The target is an HMA domain-containing protein from Bacillota; the sequence used may be one domain of it: MKIIVNVAMKQDDIIKTVEAVEGLEAKFIEKKGLKLYFEVNESQKDPAAYVKKVLKAVPQYGALYYAVENVK

The starting design is a nanobody, numbered sequentially from its first residue: QVQLQESGGGLVQPGGSLRLSCAASGSIYRLFIMGWYRQAPGKQREQVATITSKGLALYADSVKGRFTISRDNAKNTVYLQMNSLKPEDTAVYYCNAFYQDRSGRFRSSWGQGTQVTVSS

Modelled complex:
Amino acid sequence: MKIIVNVAMKQDDIIKTVEAVEGLEAKFIEKKGLKLYFEVNESQKDPAAYVKKVLKAVPQYGALYYAVENVK
Amino acid sequence: QVQLQESGGGLVQPGGSLRLSCAASGSIYRLFIMGWYRQAPGKQREQVATITSKGLALYADSVKGRFTISRDNAKNTVYLQMNSLKPEDTAVYYCNAFYQDRSGRFRSSWGQGTQVTVSS
């Protein structure tokens, strides 16, 4: 399964943070512009929502505009 | 449902050191982030340091190089080693945990705080 984090700033930090999220086994694939693509395992039915909740708990990201999406 | 117990605060002279501890207990399925925040009188609570379960640490700029956060996952405990303390570090220090409980809900819990006073 794949997810996209769409963000303009702190991309390198966010890649490390997403790969550290427990219960997902996320691995960064590639960046295309503002889109960061990750492969995730099948542990979560809605991995984008799961990741978004963890990112919202990181204070350094509180002022960022970002979206997290499941790849169709 | 999760209780956080801080310890290690106190009074110390400028240039001194303290080590804070915070143990999490209760109904935890996954413990994503633990960290330390502080609040000085008349100011808003600010992030000091956070650490993920895999050891990724993030610090406020004002404490980089002086404070070190670490985590013992077997004990669900986070530590803050505070070196080269300054009067502006005086605050109540709060532990925070962001976790998933056993029903699958995301939760945040705060400790009651421990006072750190840096004064001659």

Every structure and outcome described here is a computed prediction, and only experiments could confirm it.

## Design 1: Thr50→Ser, Lys54→Ile, Gln100→Met

This design changes two CDR2 residues, Thr50→Ser and Lys54→Ile, and one in CDR3, Gln100→Met. It falls far behind the starting design in the prediction, so the start remains the incumbent. There, Thr50 packs against the target's Pro59, Lys54 lies on Ala20 and hydrogen-bonds to the backbone of Glu19, and Gln100 only grazes Tyr50. The model finds no reliable pose for the new version, so its contacts can't be read. Losing lysine's positive charge beside the acidic Glu19 may hurt, but three mutations arrive together and none can be singled out.

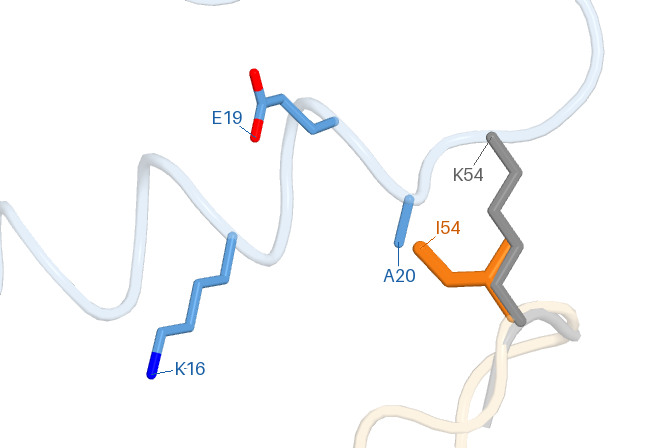
Lys54→Ile, with the old side chain in gray, the new one in orange and target residues Lys16, Glu19 and Ala20 in blue; the variant is laid onto the earlier design's pose. In every panel, a dashed line is a polar contact in that particular model; the text goes by what most predictions agree on, which may be fewer bonds.

## Design 2: Leu56→Val

The single mutation is Leu56→Val, in CDR2. The design scores below the incumbent, which stays in place. Leu56 rests on Lys16 and Thr17, both on a helix of the target. With valine the model no longer settles on a trustworthy pose. Valine is also greasy but smaller, so it probably covers this helical surface less well.

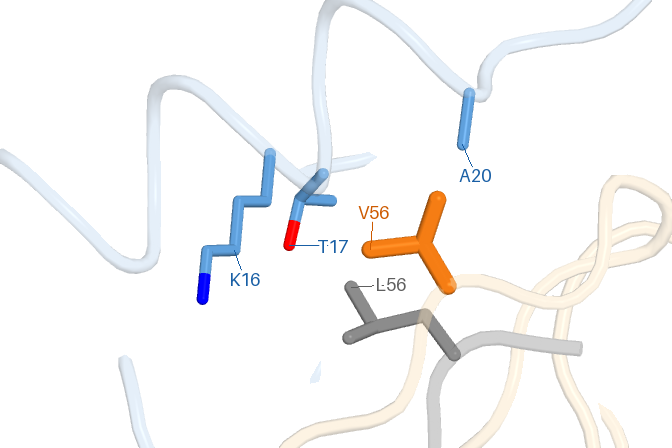
Leu56→Val, shown with target residues Lys16, Thr17 and Ala20.

## Design 3: Ser53→Gly

Here Ser53→Gly removes a small polar side chain from CDR2. The prediction puts the design level with the incumbent, and the start is kept. Ser53 makes only marginal contact with the target's Ala20 and Glu22, and Gly53 still sits near Glu22. Elsewhere, the binder's Phe98 loses its packing on Val54. The likely reason for so small an effect is that this serine has little to lose.

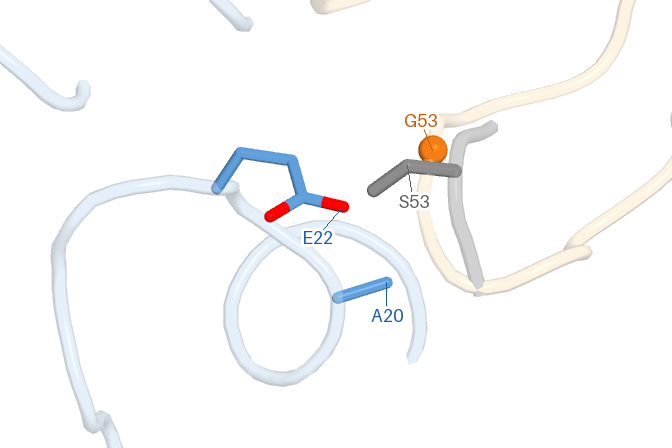
Ser53→Gly, shown with target residues Ala20 and Glu22.

## Design 4: Arg30→His, Leu31→Ile, Leu58→Thr

Two CDR1 mutations, Arg30→His and Leu31→Ile, come with Leu58→Thr in CDR2. The modelled interaction gets weaker, and the incumbent is unchanged. In it, Arg30 packs on Glu22 and Gly23 in a target loop and hydrogen-bonds to Tyr50; Leu31 has slight contact with Glu22, and Leu58 lies against Gln60. None of the replacements has a dependable modelled position. Histidine is less reliably charged than arginine, so it may suit acidic Glu22 less well, though the other two changes could contribute.

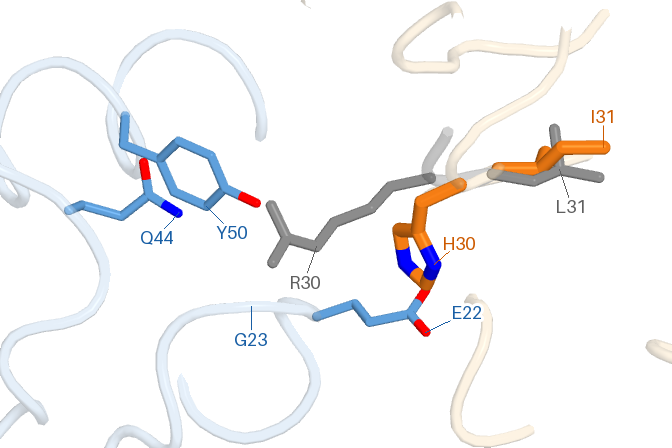
Arg30→His and Leu31→Ile, laid onto the earlier design's pose, with target residues Glu22, Gly23, Gln44 and Tyr50.

## Design 5: Phe32→Leu, Thr50→Arg

This pair is Phe32→Leu in CDR1 and Thr50→Arg in CDR2. It comes out ahead in the prediction and becomes the incumbent. Phe32 had packed on Glu22, Tyr50 and Val54; Leu32 makes only light contact around Val21, Glu22 and Tyr50. Thr50 had touched Pro59, whereas Arg50 forms a salt bridge with the target's Asp13, hydrogen-bonds to Thr17, Gln60 and Tyr61, and packs on Val58.

The pose also shifts: Arg30 gains a salt bridge with Glu22 and Thr52 a hydrogen bond to the backbone of Ala20, while Ile33 leaves Ala57 and Leu56 leaves Thr17. The opposite charges of Arg50 and Asp13 plausibly help, but the two mutations are not separated.

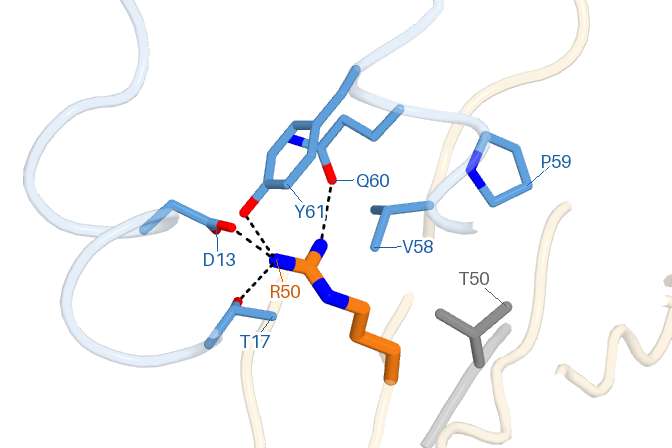
Thr50→Arg, shown with target residues Asp13, Thr17, Val58, Pro59, Gln60 and Tyr61.

## Design 6: Thr52→Ile

Thr52→Ile, in CDR2, is the only change to the Arg50 design. It scores above the incumbent and replaces it. Thr52 had packed on Ala20 and hydrogen-bonded to its backbone; Ile52 gives up that bond but packs on Thr17, Ala20 and Val21. Some polar contacts elsewhere disappear too, including the salt bridge between Arg30 and Glu22. A larger, greasier side chain probably suits the nonpolar surface of Ala20 and Val21 better.

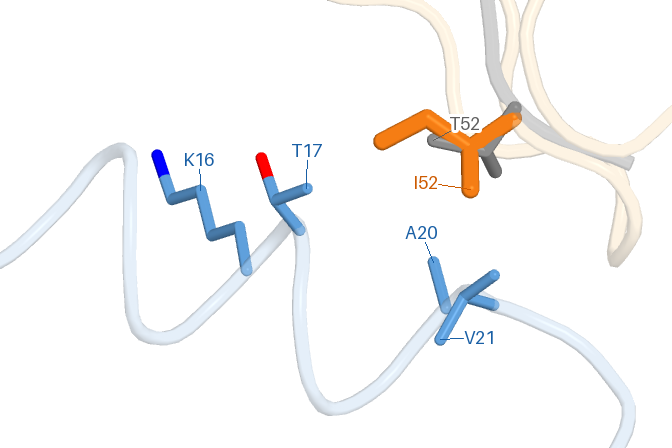
Thr52→Ile, shown with target residues Lys16, Thr17, Ala20 and Val21.

## Design 7: Phe106→Trp

Phe106→Trp exchanges one aromatic residue for a bulkier one in CDR3. The design drops far behind the incumbent, which is retained. Phe106 packs on Tyr50 and Lys53, both in helical parts of the target. No reliable pose emerges with tryptophan, so its contacts are unknown. Aromatic character is preserved, which makes the extra size the likelier problem.

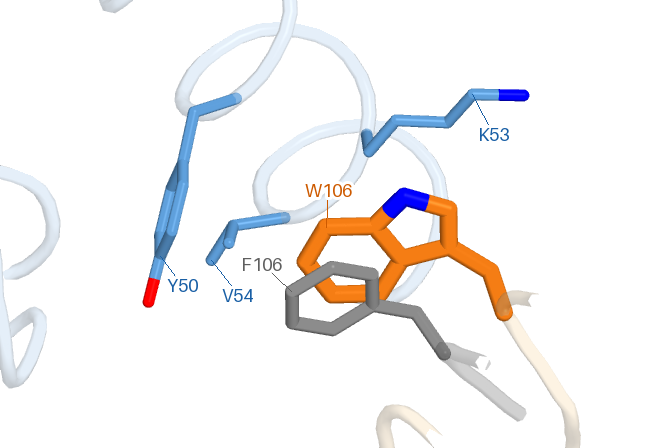
Phe106→Trp, shown with target residues Tyr50, Lys53 and Val54.

## Design 8: Ser53→Gly

Ser53→Gly appears again, this time in the design carrying Arg50 and Ile52. It scores far below the incumbent, so Ser53 stays. In this setting Ser53 packs on Glu22 and hydrogen-bonds to its backbone, while Gly53 merely skims Ala20 and Glu22. Arg50 also loses its salt bridge with Asp13, although Arg30 regains packing on Glu22 and Ile33 on Ala57. Glycine has no side chain with which to replace serine's hydrogen bond, a plausible part of the loss.

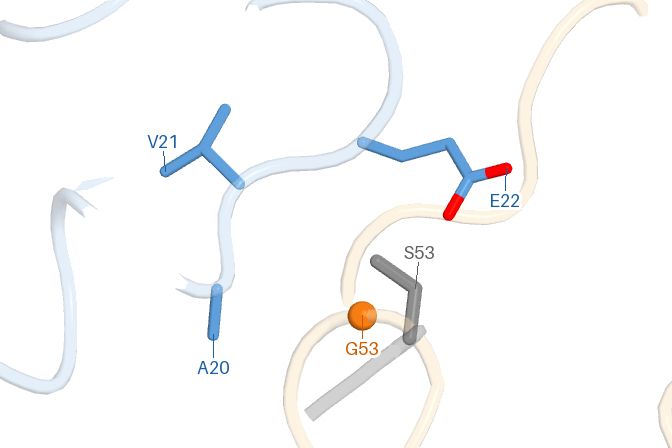
Ser53→Gly, shown with target residues Ala20, Val21 and Glu22.

## Design 9: Arg50→Thr, Ser53→Gly, Gln100→Leu

Two CDR2 mutations, Arg50→Thr and Ser53→Gly, are combined with Gln100→Leu in CDR3. The modelled interaction gets stronger, and this design becomes the incumbent. Arg50's contacts with Asp13, Thr17, Tyr61 and Val58 give way to a hydrogen bond from Thr50 to Gln60. Gly53 again has only faint contact with Ala20 and Glu22, but Leu100 now packs on Tyr50, where Gln100 had no steady partner.

The pose shifts as well, and Arg30 recovers its packing on Glu22 and Gly23 and its hydrogen bond to Tyr50. Greasy Leu100 against aromatic Tyr50 is a sensible source of gain, but the credit can't be divided among the three.

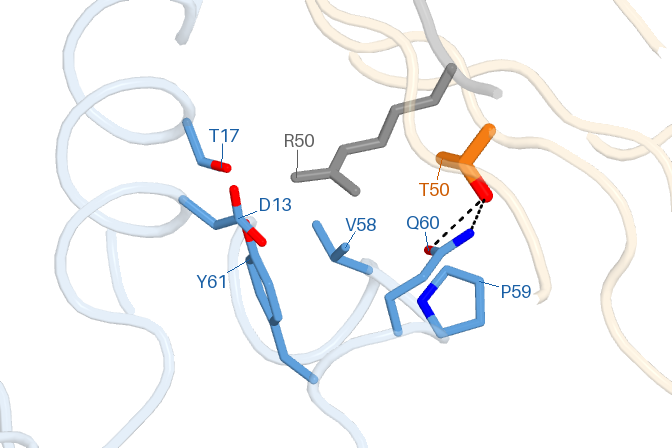
Arg50→Thr, shown with target residues Asp13, Thr17, Val58, Pro59, Gln60 and Tyr61.

## Design 10: Tyr29→Phe, Ile33→Ala, Gly53→Ser

Tyr29→Phe and Ile33→Ala fall in CDR1, and Gly53→Ser in CDR2. The design lands far behind the incumbent, which holds. Residue 29 has no steady target contact in either form. Ser53 hydrogen-bonds to the backbones of Ala20 and Glu22, yet Ala33 loses Ile33's packing on Val54 and Ala57, and Ile52 lets go of Thr17 and Val58. Alanine is probably too small to fill isoleucine's place, though the mutations are not tested apart.

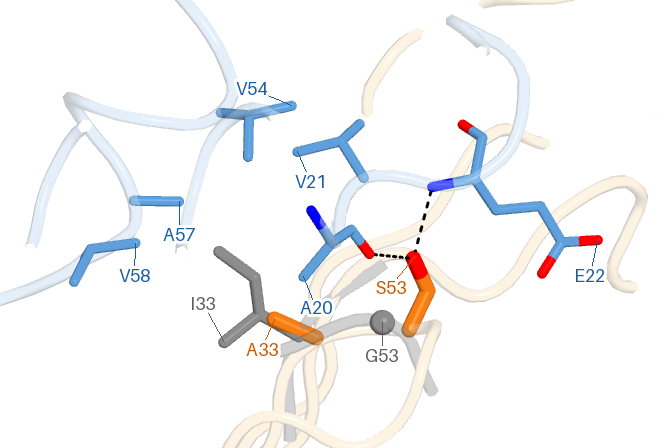
Gly53→Ser and Ile33→Ala, shown with target residues Ala20, Val21, Glu22, Val54, Ala57 and Val58.

## Design 11: Ile33→Ala, Ile52→Thr, Arg102→Ser

This design combines Ile33→Ala in CDR1, Ile52→Thr in CDR2 and Arg102→Ser in CDR3. It too scores far below the incumbent, which remains. Ile33 packs on Val54 and Ala57, and Ile52 on Thr17 and Val58; Arg102 has no steady target contact. The model offers no pose firm enough to show what replaces them. Two nonpolar side chains shrink or turn polar at once, a likely cost, but their shares are unknown.

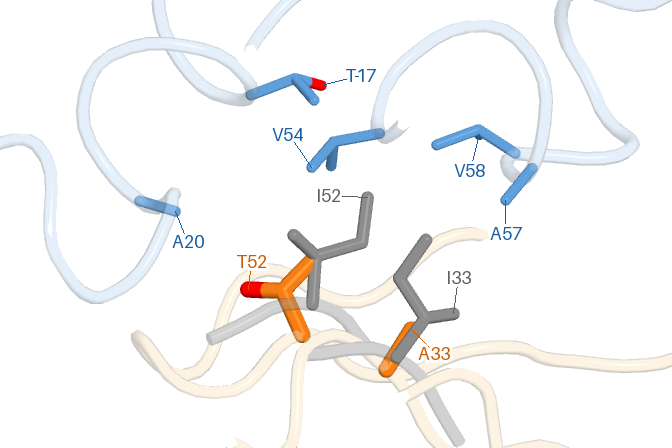
Ile52→Thr and Ile33→Ala, laid onto the earlier design's pose, with target residues Thr17, Ala20, Val54, Ala57 and Val58.

## Design 12: Tyr59→Phe, Phe106→Ala

Tyr59→Phe in CDR2 is paired with Phe106→Ala in CDR3. The prediction places the design far behind, and the incumbent stands. Residue 59 has the same slight contact with Gln60 either way. Phe106, however, packs on Tyr50 and Lys53, while Ala106 only brushes Lys53. New contacts, Leu32 on Tyr50 and a salt bridge from framework Arg71 to Glu22, do not make up for it. The lost aromatic bulk is the likelier cause.

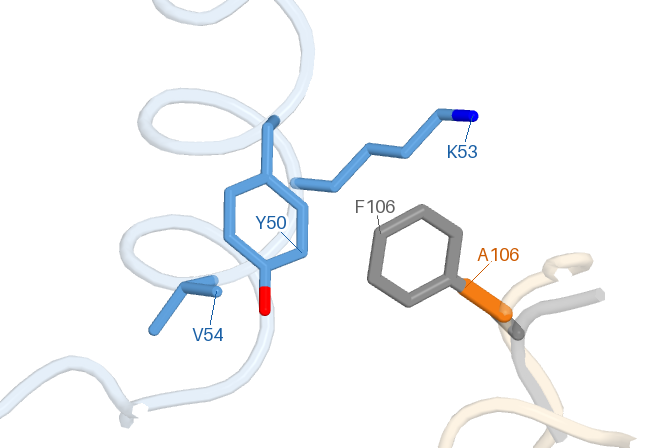
Phe106→Ala, shown with target residues Tyr50, Lys53 and Val54.

## Design 13: Arg30→Glu

Arg30→Glu reverses a charge in CDR1. The design scores below the incumbent, so Arg30 stays. Arginine packs on Glu22 and Gly23 and hydrogen-bonds to Tyr50. Glu30 still packs on Glu22 but keeps neither of the other contacts. Two negative charges now sit close together, which probably weakens the modelled interaction.

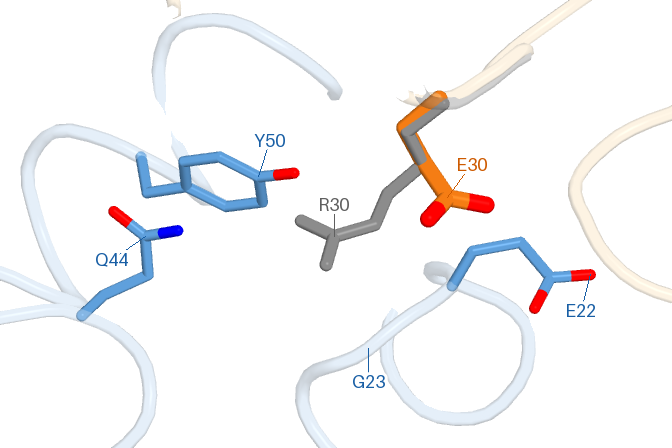
Arg30→Glu, shown with target residues Glu22, Gly23, Gln44 and Tyr50.

## Design 14: Leu32→Tyr, Ile33→Pro, Tyr59→Ser

Leu32→Tyr and Ile33→Pro are neighbors in CDR1; Tyr59→Ser is in CDR2. Together they score far below the incumbent, which is kept. Leu32 has light contact with Glu22, Tyr50 and Val54, Ile33 packs firmly on Val54 and Ala57, and Tyr59 barely meets Gln60. No credible pose is available for the replacements. Proline's rigid ring may disturb the CDR1 loop, but the contacts can't settle which mutation matters most.

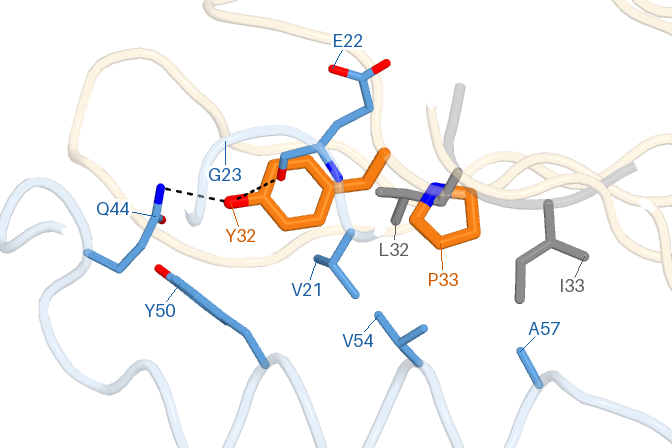
Ile33→Pro and Leu32→Tyr, shown with target residues Val21, Glu22, Gly23, Gln44, Tyr50, Val54 and Ala57.

## Design 15: Leu58→Tyr

Leu58→Tyr places a larger, partly polar side chain in CDR2. It comes out about even with the incumbent, which is retained. Leu58 packs on Gln60 and hydrogen-bonds to it through its own backbone. Tyr58 keeps the packing and adds hydrogen bonds to Thr17, Tyr61 and the backbone of Asp13, while Thr50 loses its bond to Gln60. Gains and losses may roughly cancel.

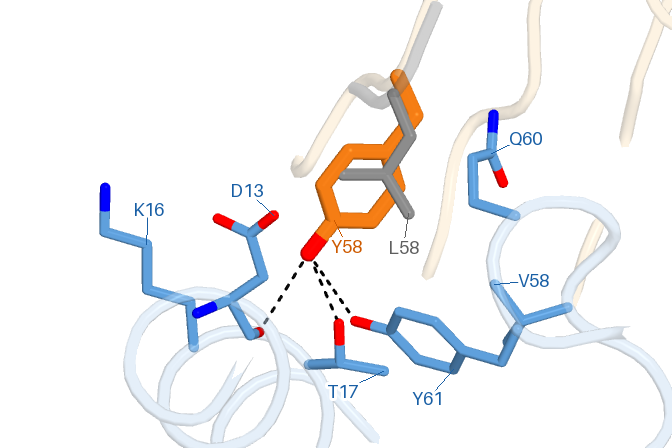
Leu58→Tyr, shown with target residues Asp13, Lys16, Thr17, Val58, Gln60 and Tyr61.

## Design 16: Leu58→Ile

The same position now takes Leu58→Ile. The prediction barely separates this design from the incumbent, and Leu58 stays. Ile58 still packs on Gln60 but lacks the backbone hydrogen bond, while Arg71 gains a salt bridge with Glu22. Isoleucine resembles leucine in size and greasiness, which fits the small effect.

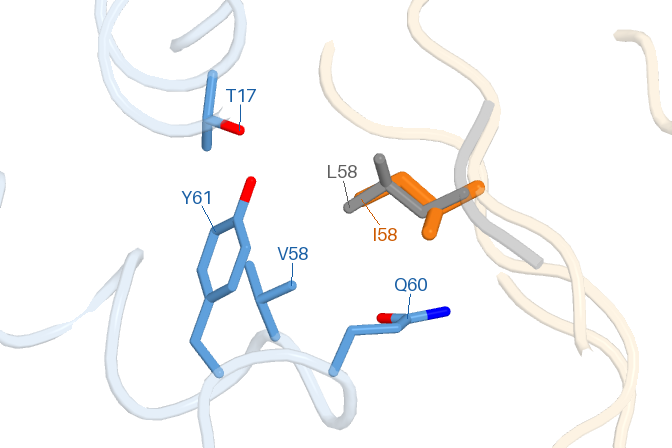
Leu58→Ile, shown with target residues Thr17, Val58, Gln60 and Tyr61.

## Design 17: Leu58→Ser

Leu58→Ser makes the position small and polar. Again the outcome is close to the incumbent's, and no replacement follows. Ser58 hydrogen-bonds to Gln60 in place of leucine's packing and backbone bond, and Ile52 loses its packing on Thr17. A polar partner for polar Gln60 may offset the lost bulk.

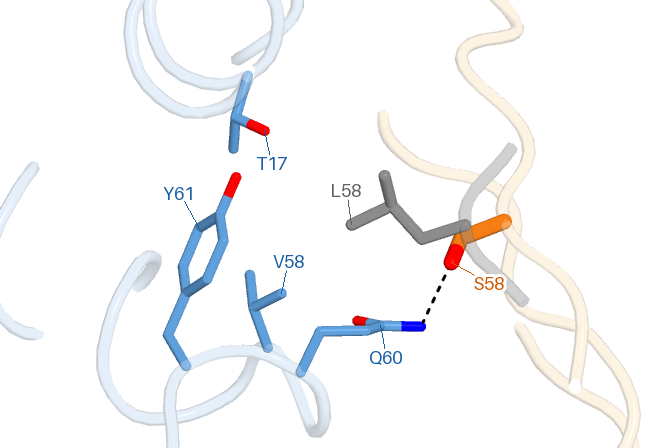
Leu58→Ser, shown with target residues Thr17, Val58, Gln60 and Tyr61.

## Design 18: Ile52→Tyr, Gly53→Asp

Two adjacent CDR2 mutations, Ile52→Tyr and Gly53→Asp, form this design. It falls far behind the incumbent, which is unchanged. Ile52 packs on Thr17 and Val58, and Gly53 lies near Ala20 and Glu22. The model gives no reliable pose for the new pair. An aspartate near Glu22 would bring like charges together, one possible reason, but tyrosine's part can't be ruled out.

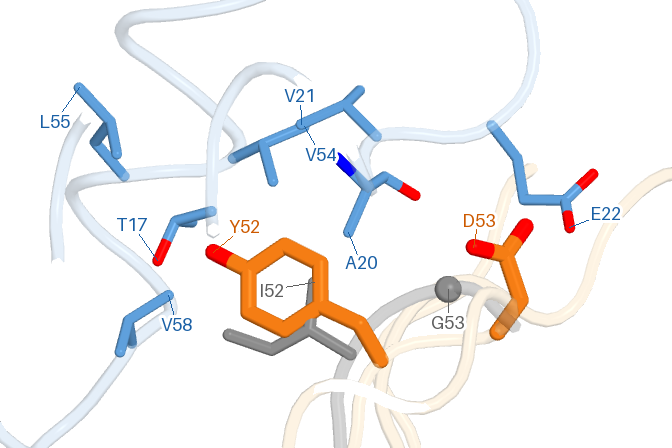
Ile52→Tyr and Gly53→Asp, laid onto the earlier design's pose, with target residues Thr17, Ala20, Val21, Glu22, Val54, Leu55 and Val58.

## The overall best

The design that first appears as Design 9 is the overall best, predicted to be far ahead of the start. It differs from the start by Phe32→Leu, Thr52→Ile, Ser53→Gly and Gln100→Leu: QVQLQESGGGLVQPGGSLRLSCAASGSIYRLLIMGWYRQAPGKQREQVATIIGKGLALYADSVKGRFTISRDNAKNTVYLQMNSLKPEDTAVYYCNAFYLDRSGRFRSSWGQGTQVTVSS

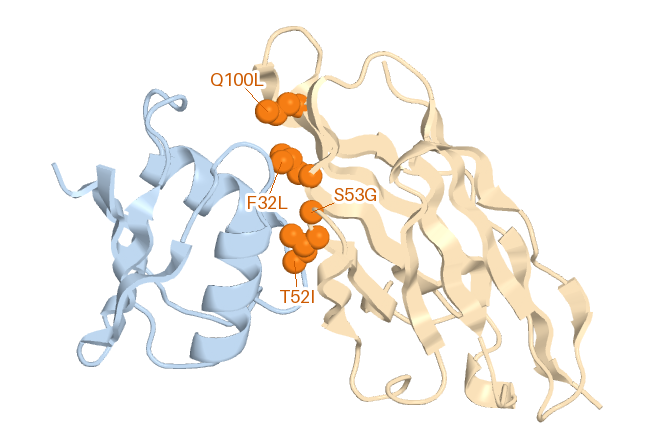
The whole final complex, with the target in pale blue, the binder in pale orange and the side chains that differ from the start as orange spheres.

## What this target wants from a binder

The predictions favor greasy side chains over the target's helical surface. Ile52 is the clearest case, since it comes out ahead of threonine on its own. Leu56 is favored over valine. Ile33 belongs with them, as both designs with alanine and the one with proline fall far behind, though always alongside other mutations.

Position 106 favors phenylalanine against Tyr50 and Lys53: tryptophan alone scores far below, as does alanine paired with a change at 59. Leu100 adds packing on Tyr50, but its benefit is not isolated.

Near Glu22, the predictions favor a positive charge. Arg30 is preferred to glutamate, and the design with histidine also falls behind. Added negative charge is best avoided here.

Other positions depend on context. Ser53→Gly is neutral, harmful or part of a gain, depending on the surrounding design. Position 50 works as arginine or threonine in successive incumbents. Position 58 tolerates leucine, tyrosine, isoleucine and serine beside Gln60, making it a reasonable place to vary for other purposes.